Client: The target is a DnaD domain-containing protein from Bacillaceae.

Target sequence: MVEAKKELSLIEYCKYATPTEVLKAATNGNVRGLDMLALRMVMARNKLPVEVVNVMIVYFFKTFANTVYDRNDLLKIYDHWLKHNVQTFVQAKQMTATDIHTILKKTDPA

Starting minibinder: MSLKNLSLKEKLKVIIELIEKKSLPFEAFLEIPNDPELQEAVKKAFEIADKYEDGKYSYKEMIEKFEKLIKEQN

Structure prediction before any mutation:
């Protein structure tokens, strides 16, 4: 097979890992204090399944690893997904097709 | 966690336990693609775990499938 139909991917890893390990993976091992703070803030919400939060971490840090972002930006994504009933791994994967800046513009008009 | 110096069976057994507990470490994840035989076995292990999570397998059926997969290696 020329395509890796069942090749391991970071999104699939989200089903089998803890959020801190996913954060390490999504930042290529370069976890900053800001990243840990953002993660702790969303984990304190405790309203979305862990595998959904894991996909959210990959989605967010694909754009924001090693960049400057607001400590509340991950929480804005969390609250947006919660409002849209993102409750399963499959639904979380579908949400990643949307450009993250579209969501942050709507939830933080500054 | 390092999997160096473990046989294919030993690596697979450790990884399966971590998959079941949803605690697979990043370092172990990175080692899987380095060995194509391990990568193929782990993909099968993911499929088994997914069927359990989907309700298609009982816990006992999942464990039996994992044991069969381990025995099929080398």
């Amino acid at each position: 097979m020329v395509e890796a139909k069942k090749e391991l991917s970071l999104i699939e890893y989200c089903k089998y890992a803890t959020p801190t390990e996913v954060l390490k993976a999504a930042t290529n091992g370069n976890v900053r204090g800001l990243d840990m703070l953002a993660l702790r803030m969303v984990m304190a919400r405790n309203k979305l399944p862990v595998e959904v939060v894991n996909v959210m971490i990959v989605y967010f840090f694909k754009t924001f690893a090693n960049t400057v972002y607001d400590r509340n930006d991950l929480l804005k994504i969390y609250d947006h997904w919660l409002k849209h009933n993102v409750q399963t791994f499959v639904q979380a994967k579908q949400m990643t097709a949307t450009d993250i800046h579209t969501i942050l513009k709507k939830t933080d008009p500054a | 966690m390092s999997l160096k110096n473990l046989s294919l069976k030993e690596k697979l057994k450790v990884i399966i336990e971590l998959i079941e507990k949803k605690s697979l470490p990043f370092e172990a994840f990175l080692e899987i693609p380095n060995d194509p035989e391990l990568q193929e076995a782990v993909k099968k292990a993911f499929e088994i775990a997914d069927k359990y999570e989907d309700g298609k397998y009982s816990y006992k059926e999942m464990i039996e499938k994992f044991e069969k997969l381990i025995k099929e290696q080398n």

Consultant: All structures and effects here are computed, not measured, and reflect how a model rates the predicted interface.

Client: What does I32->W do in the binder's second helix?

Consultant: It brings a predicted loss against the starting design, our reference. Neither isoleucine nor tryptophan keeps a steady hold on the target. Binder K22 gains contact with target Y16, but the contacts don't explain the loss.

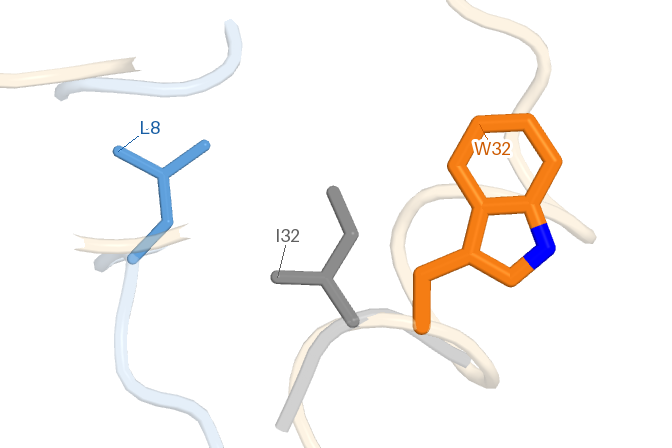
I32->W near target L8, with the old side chain gray, the new one orange and target residues blue. Throughout, dashed lines are the polar contacts of just the one model drawn; only those that persist from model to model count as bonds in the text.

Client: And K22->R, in the loop after the first helix?

Consultant: It is predicted to destabilize the complex. Lysine only grazes target K15 through T18, while arginine rests against target Y16 and forms a salt bridge with E51. Those additions look helpful, leaving the result unexplained.

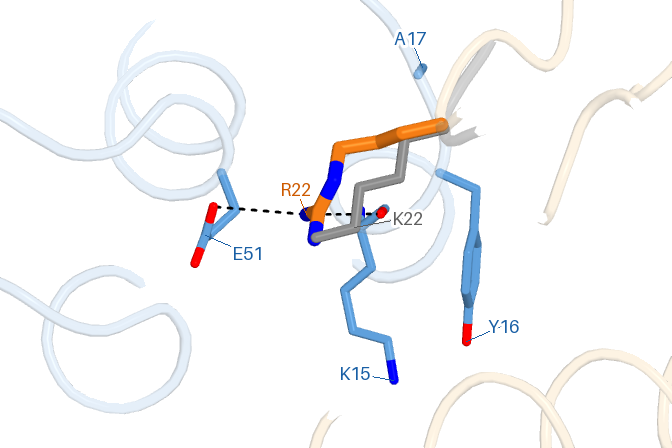
K22->R with target K15, Y16, A17 and E51.

Client: What about K43->G in the third helix?

Consultant: This candidate is less likely to bind, by the model. Neither residue has a lasting target contact, so the cost may come from glycine's tendency to loosen helices.

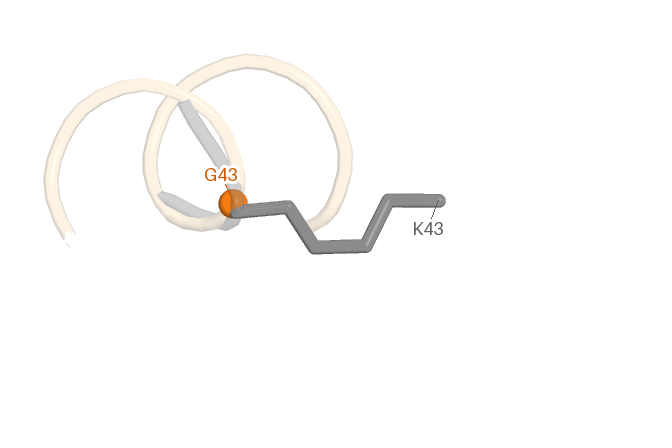
K43->G, with no target residue near enough to draw.

Client: F46->D, further along that helix?

Consultant: That is a large predicted loss. Phenylalanine lies against target Y16, and with aspartate the model cannot place the binder reliably. A short, charged side chain is probably a poor substitute for a ring beside that tyrosine.

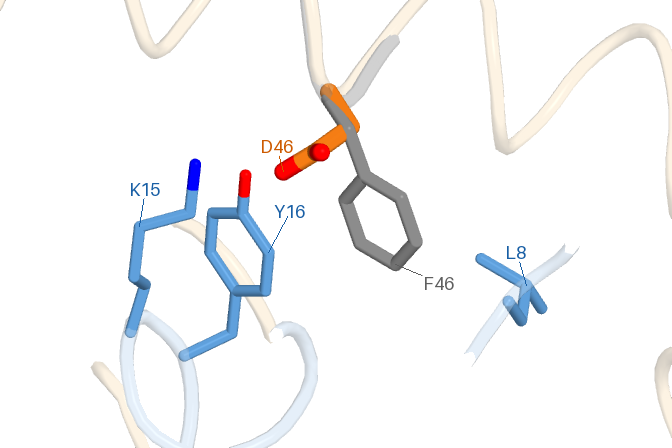
F46->D overlaid on the reference pose, with target L8, K15 and Y16.

Client: How does K43->F fare?

Consultant: It gives a predicted gain and becomes the reference. Where lysine had no steady partner, phenylalanine meets target K5, K6 and L8, and binder Q39 gains a hydrogen bond to the target's K6 backbone. The ring plausibly suits the leucine and the hydrocarbon stems of the lysines.

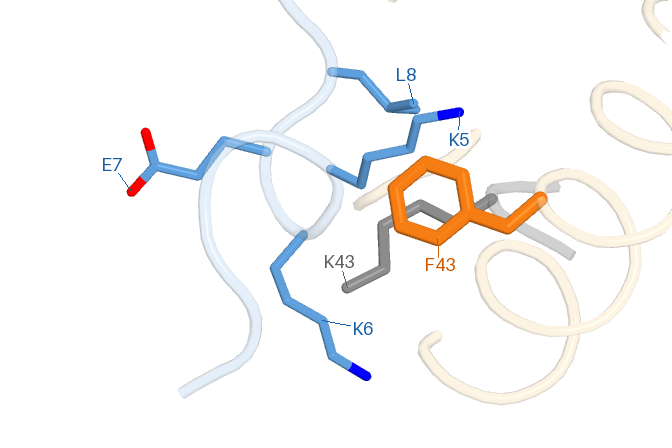
K43->F with target K5, K6, E7 and L8.

Client: F29->R, in the second helix?

Consultant: It is predicted to be severely damaging. Phenylalanine sits against target L8, S9 and Y13, whereas the arginine candidate has no dependable binding arrangement. Burying a charge on this largely nonpolar patch is likely costly.

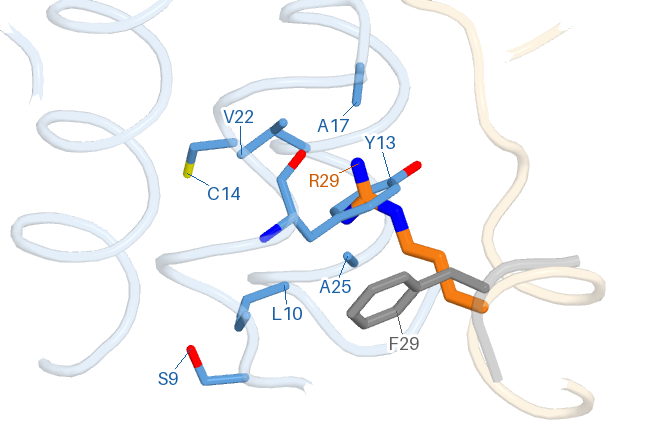
F29->R overlaid on the reference pose, with target residues including S9, L10, Y13 and A25.

Client: What of L24->I + F46->H, in the loop and third helix?

Consultant: Together they are predicted to destabilize the complex greatly. Binder L24 contacts target Y13 and Y16, and binder F46 spans target L8 and Y16. With both replaced, the binder's placement is uncertain. Altered branching or the more polar ring could be responsible.

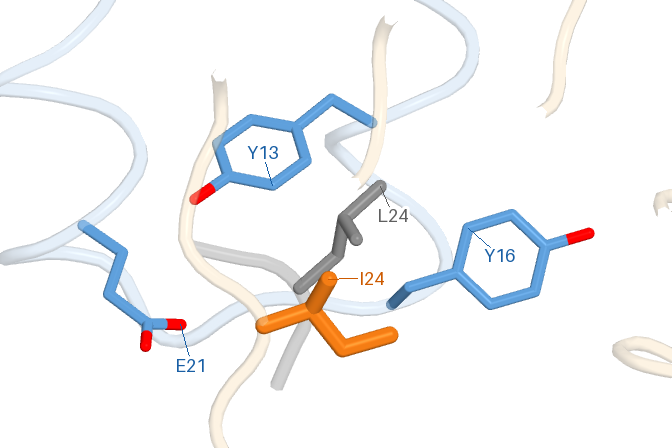
L24->I with target Y13, Y16 and E21.

Client: And F26->D + I32->V, both in the second helix?

Consultant: The model finds this candidate far less likely to bind, and offers no trustworthy complex. In the reference, binder F26 covers target L10, Y13 and A25, while binder I32 now touches target L8. Both replacements remove nonpolar surface, and aspartate may repel target E21, but their effects can't be separated.

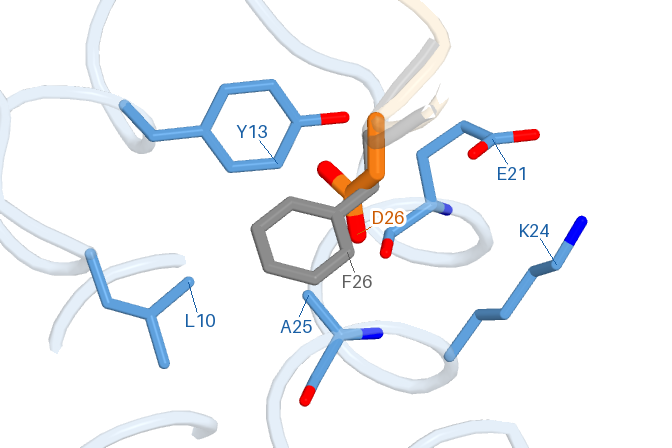
F26->D overlaid on the reference pose, with target L10, Y13, E21, K24 and A25.

Client: What happens with F29->D + F46->L?

Consultant: A large predicted loss follows. The two binder rings share target L8, with F29 also reaching target S9 and Y13, and F46 reaching target Y16. No new contacts can be assigned confidently. The added charge, the missing rings or both may be to blame.

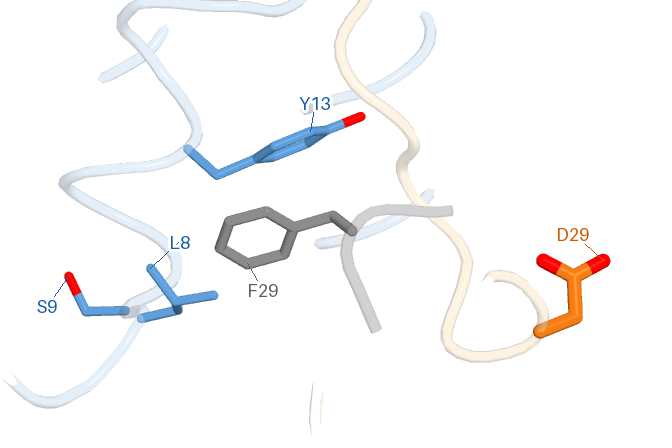
F29->D overlaid on the reference pose, with target L8, S9 and Y13.

Client: F26->R on its own?

Consultant: It is predicted to be very damaging. The ring that met target L10, Y13 and A25 is gone, and no convincing placement emerges. Arginine could in principle pair with target E21, but nonpolar contact seems more valuable here.

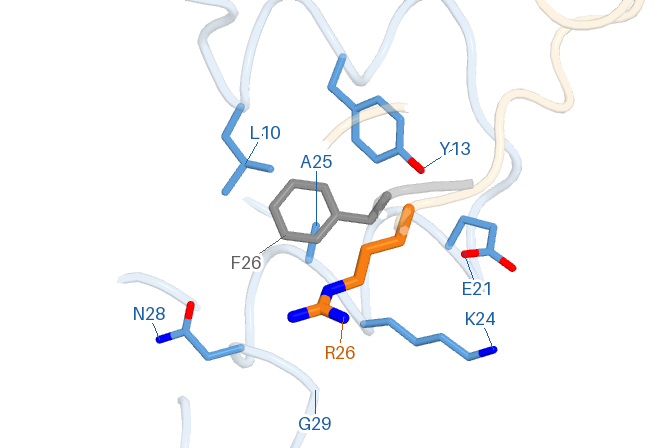
F26->R with target residues including L10, Y13, E21 and A25.

Client: How about L24->M in the loop?

Consultant: Binding becomes less likely, by the model. Methionine keeps leucine's packing and backbone hydrogen bonds with target Y13 and Y16. Elsewhere, binder K22 gains a salt bridge to target E51, but binder F26 and Q39 lose their hydrogen bonds to target E21 and K6, respectively. The different shape may shift how the binder sits.

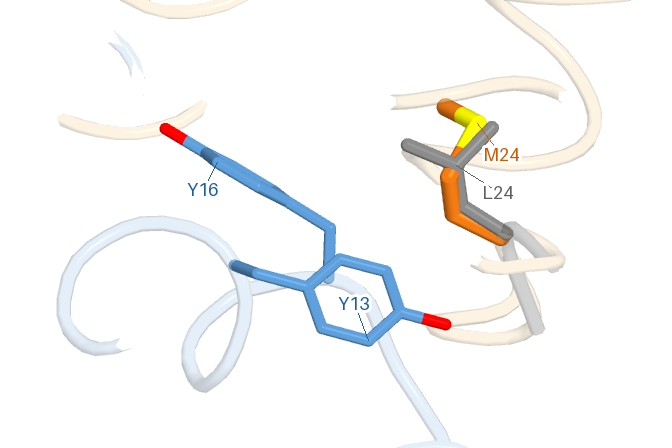
L24->M with target Y13 and Y16.

Client: And K22->D + L24->M?

Consultant: The predicted loss is large. In the reference, binder K22 bonds backbone to backbone with target T18, as binder L24 does with target Y16; this candidate cannot be positioned reliably. Since L24->M alone costs less, aspartate appears to add harm, perhaps by facing acidic target E51.

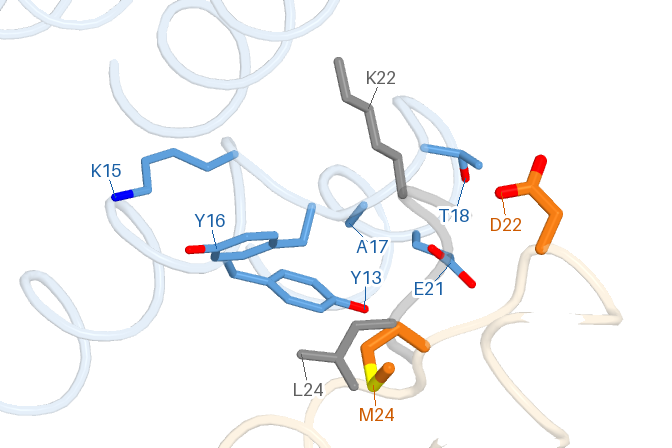
K22->D + L24->M with target residues including Y13, Y16 and T18.

Client: L18->I + F46->I, in the first and third helices?

Consultant: This pair is predicted to destabilize the complex sharply, leaving its geometry unresolved. Binder L18 only brushes target Y16, while binder F46 presses on target L8 and Y16. That makes the lost ring the likelier cause, though neither replacement is isolated.

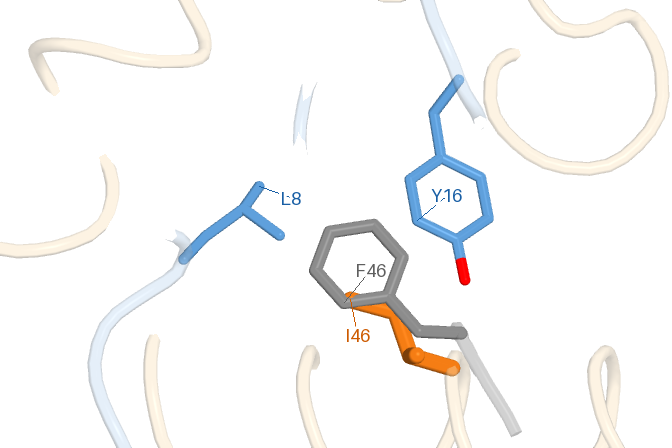
F46->I with target L8 and Y16.

Client: What does P33->N do in the second helix?

Consultant: It is predicted to stabilize the complex, and joins K43->F in the reference. Asparagine keeps proline's contact with target L8 and adds a hydrogen bond to that residue's backbone, which proline's side chain cannot make. This may help secure the target's loop. Meanwhile, binder F26 reaches target N28, and binder F29 leaves target S9.

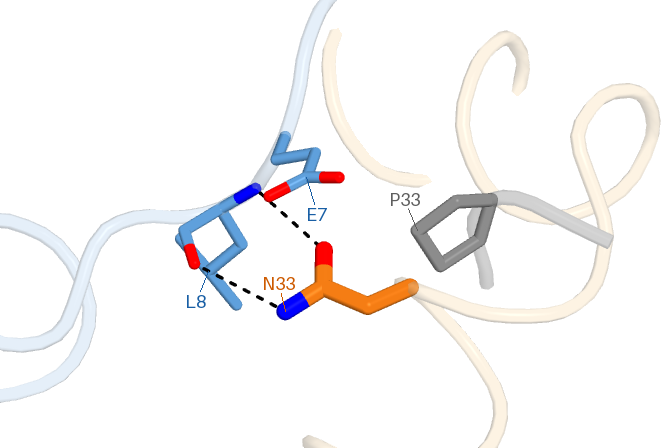
P33->N with target E7 and L8.

Client: What about L24->V + F29->W?

Consultant: By the model, that candidate is much less likely to bind. Valine retains the contacts with target Y13 and Y16, and tryptophan those with target L8, L10, Y13 and A25. Binder N33 stops packing against target L8, which hardly explains so large a drop.

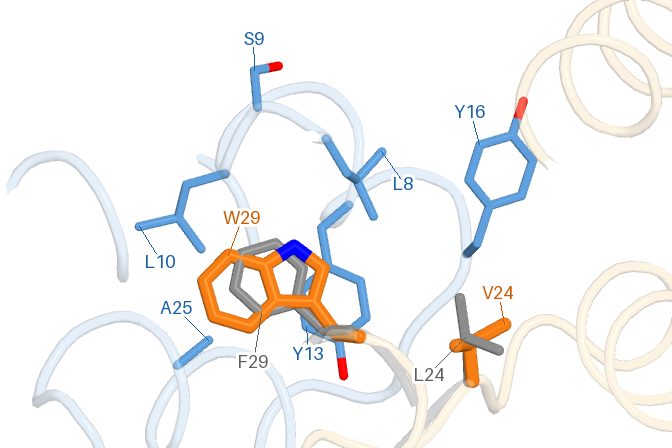
L24->V + F29->W with target residues including L8, L10, Y13 and Y16.

Client: And P25->T + Q39->S, in the loop and third helix?

Consultant: The pair is predicted to be advantageous, so both enter the reference. Threonine preserves proline's backbone hydrogen bond to target Y13 and adds contact with target E21. Serine, like the longer glutamine, bonds to the target's K6 backbone, while binder F29 loses touch with target A25. The added contact or the shorter, less flexible side chain could help, but neither can be credited alone.

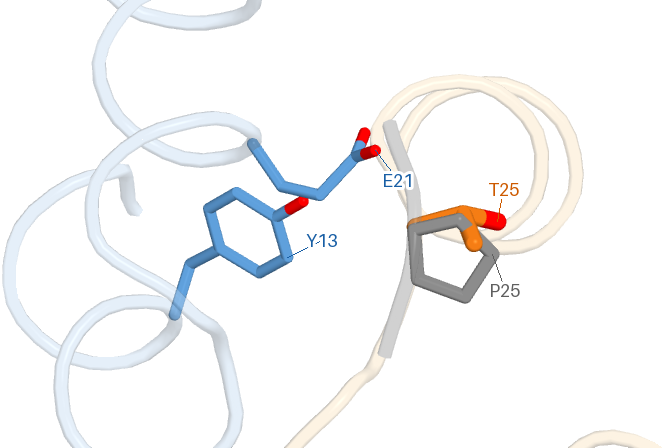
P25->T with target Y13 and E21.

Client: How does F26->S compare?

Consultant: It comes out as a predicted loss. Phenylalanine now lies across target K24, A25, N28 and G29, and of those serine reaches only A25. It keeps the backbone hydrogen bonds to target Y13 and E21 and adds a side-chain bond to E21, apparently too little to repay the lost packing.

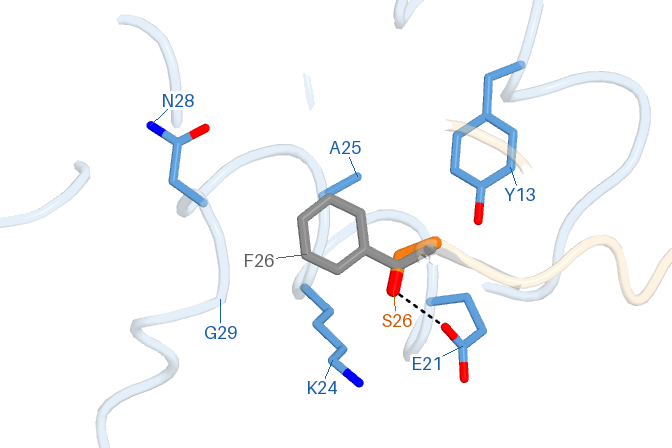
F26->S with target Y13, E21, K24, A25, N28 and G29.

Client: L24->F, back in the loop?

Consultant: That replacement is predicted to be highly damaging. Phenylalanine shows the same packing partners and backbone bonds as leucine, at target Y13 and Y16, so the contacts give no explanation. Fitting beside those tyrosines may depend on leucine's particular shape.

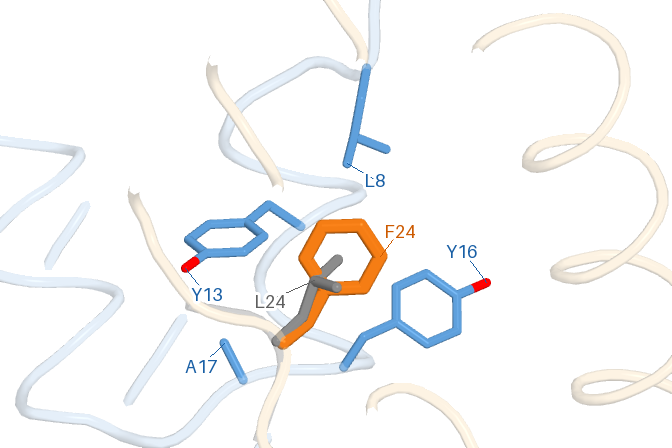
L24->F with target L8, Y13, Y16 and A17.

Client: And F29->W by itself?

Consultant: It is predicted to destabilize the complex. Tryptophan keeps phenylalanine's contacts with target L8, L10 and Y13, adds A25 and hydrogen-bonds to the L8 backbone. The contacts don't account for the loss, though the bulkier ring may fit less comfortably.

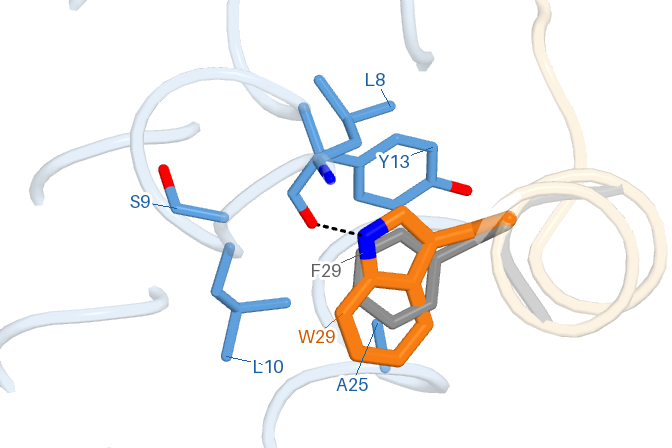
F29->W with target L8, S9, L10, Y13 and A25.

Client: Which design comes out best overall?

Consultant: The one carrying P25->T + P33->N + Q39->S + K43->F, a large predicted gain over the start, with a confidently modelled interface.

Final sequence: MSLKNLSLKEKLKVIIELIEKKSLTFEAFLEINNDPELSEAVFKAFEIADKYEDGKYSYKEMIEKFEKLIKEQN

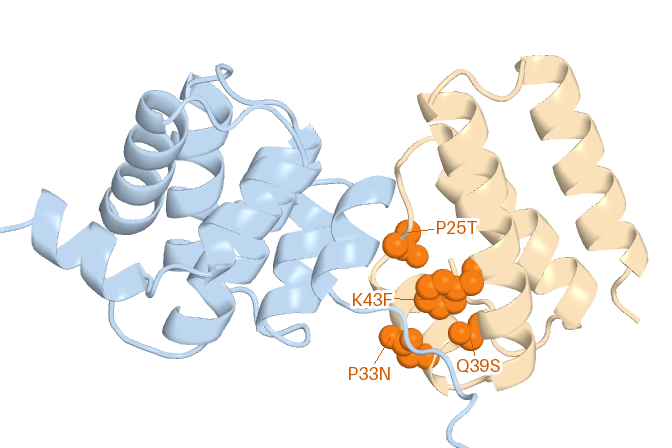
The final complex, with the target pale blue, the binder pale orange and the side chains changed from the start as orange spheres.

Client: So what does this target want from a binder?

Consultant: The predictions favor a closely fitted nonpolar face around target L8, Y13 and Y16. On the binder, that means leucine at 24, whose backbone also bonds to both tyrosines, and phenylalanine at 26, 29 and 46. Binder I19 and I32 add packing on target Y16 and L8, respectively, and binder D50 pairs with target K15 and hydrogen-bonds to Y16.

Along the target's loop from K5 to L8, they favor phenylalanine at binder position 43 and a backbone-bonding asparagine at 33. The small polar binder residues T25 and S39 are favored as a pair.

They argue against charged replacements at binder positions 26, 29 and 46, serine at 26, tryptophan at 29 or 32, glycine at 43, and arginine or aspartate at 22. Every candidate that replaces binder L24 is also a predicted loss. Shape seems to matter as much as chemistry here, since keeping or even adding contacts does not ensure a predicted gain.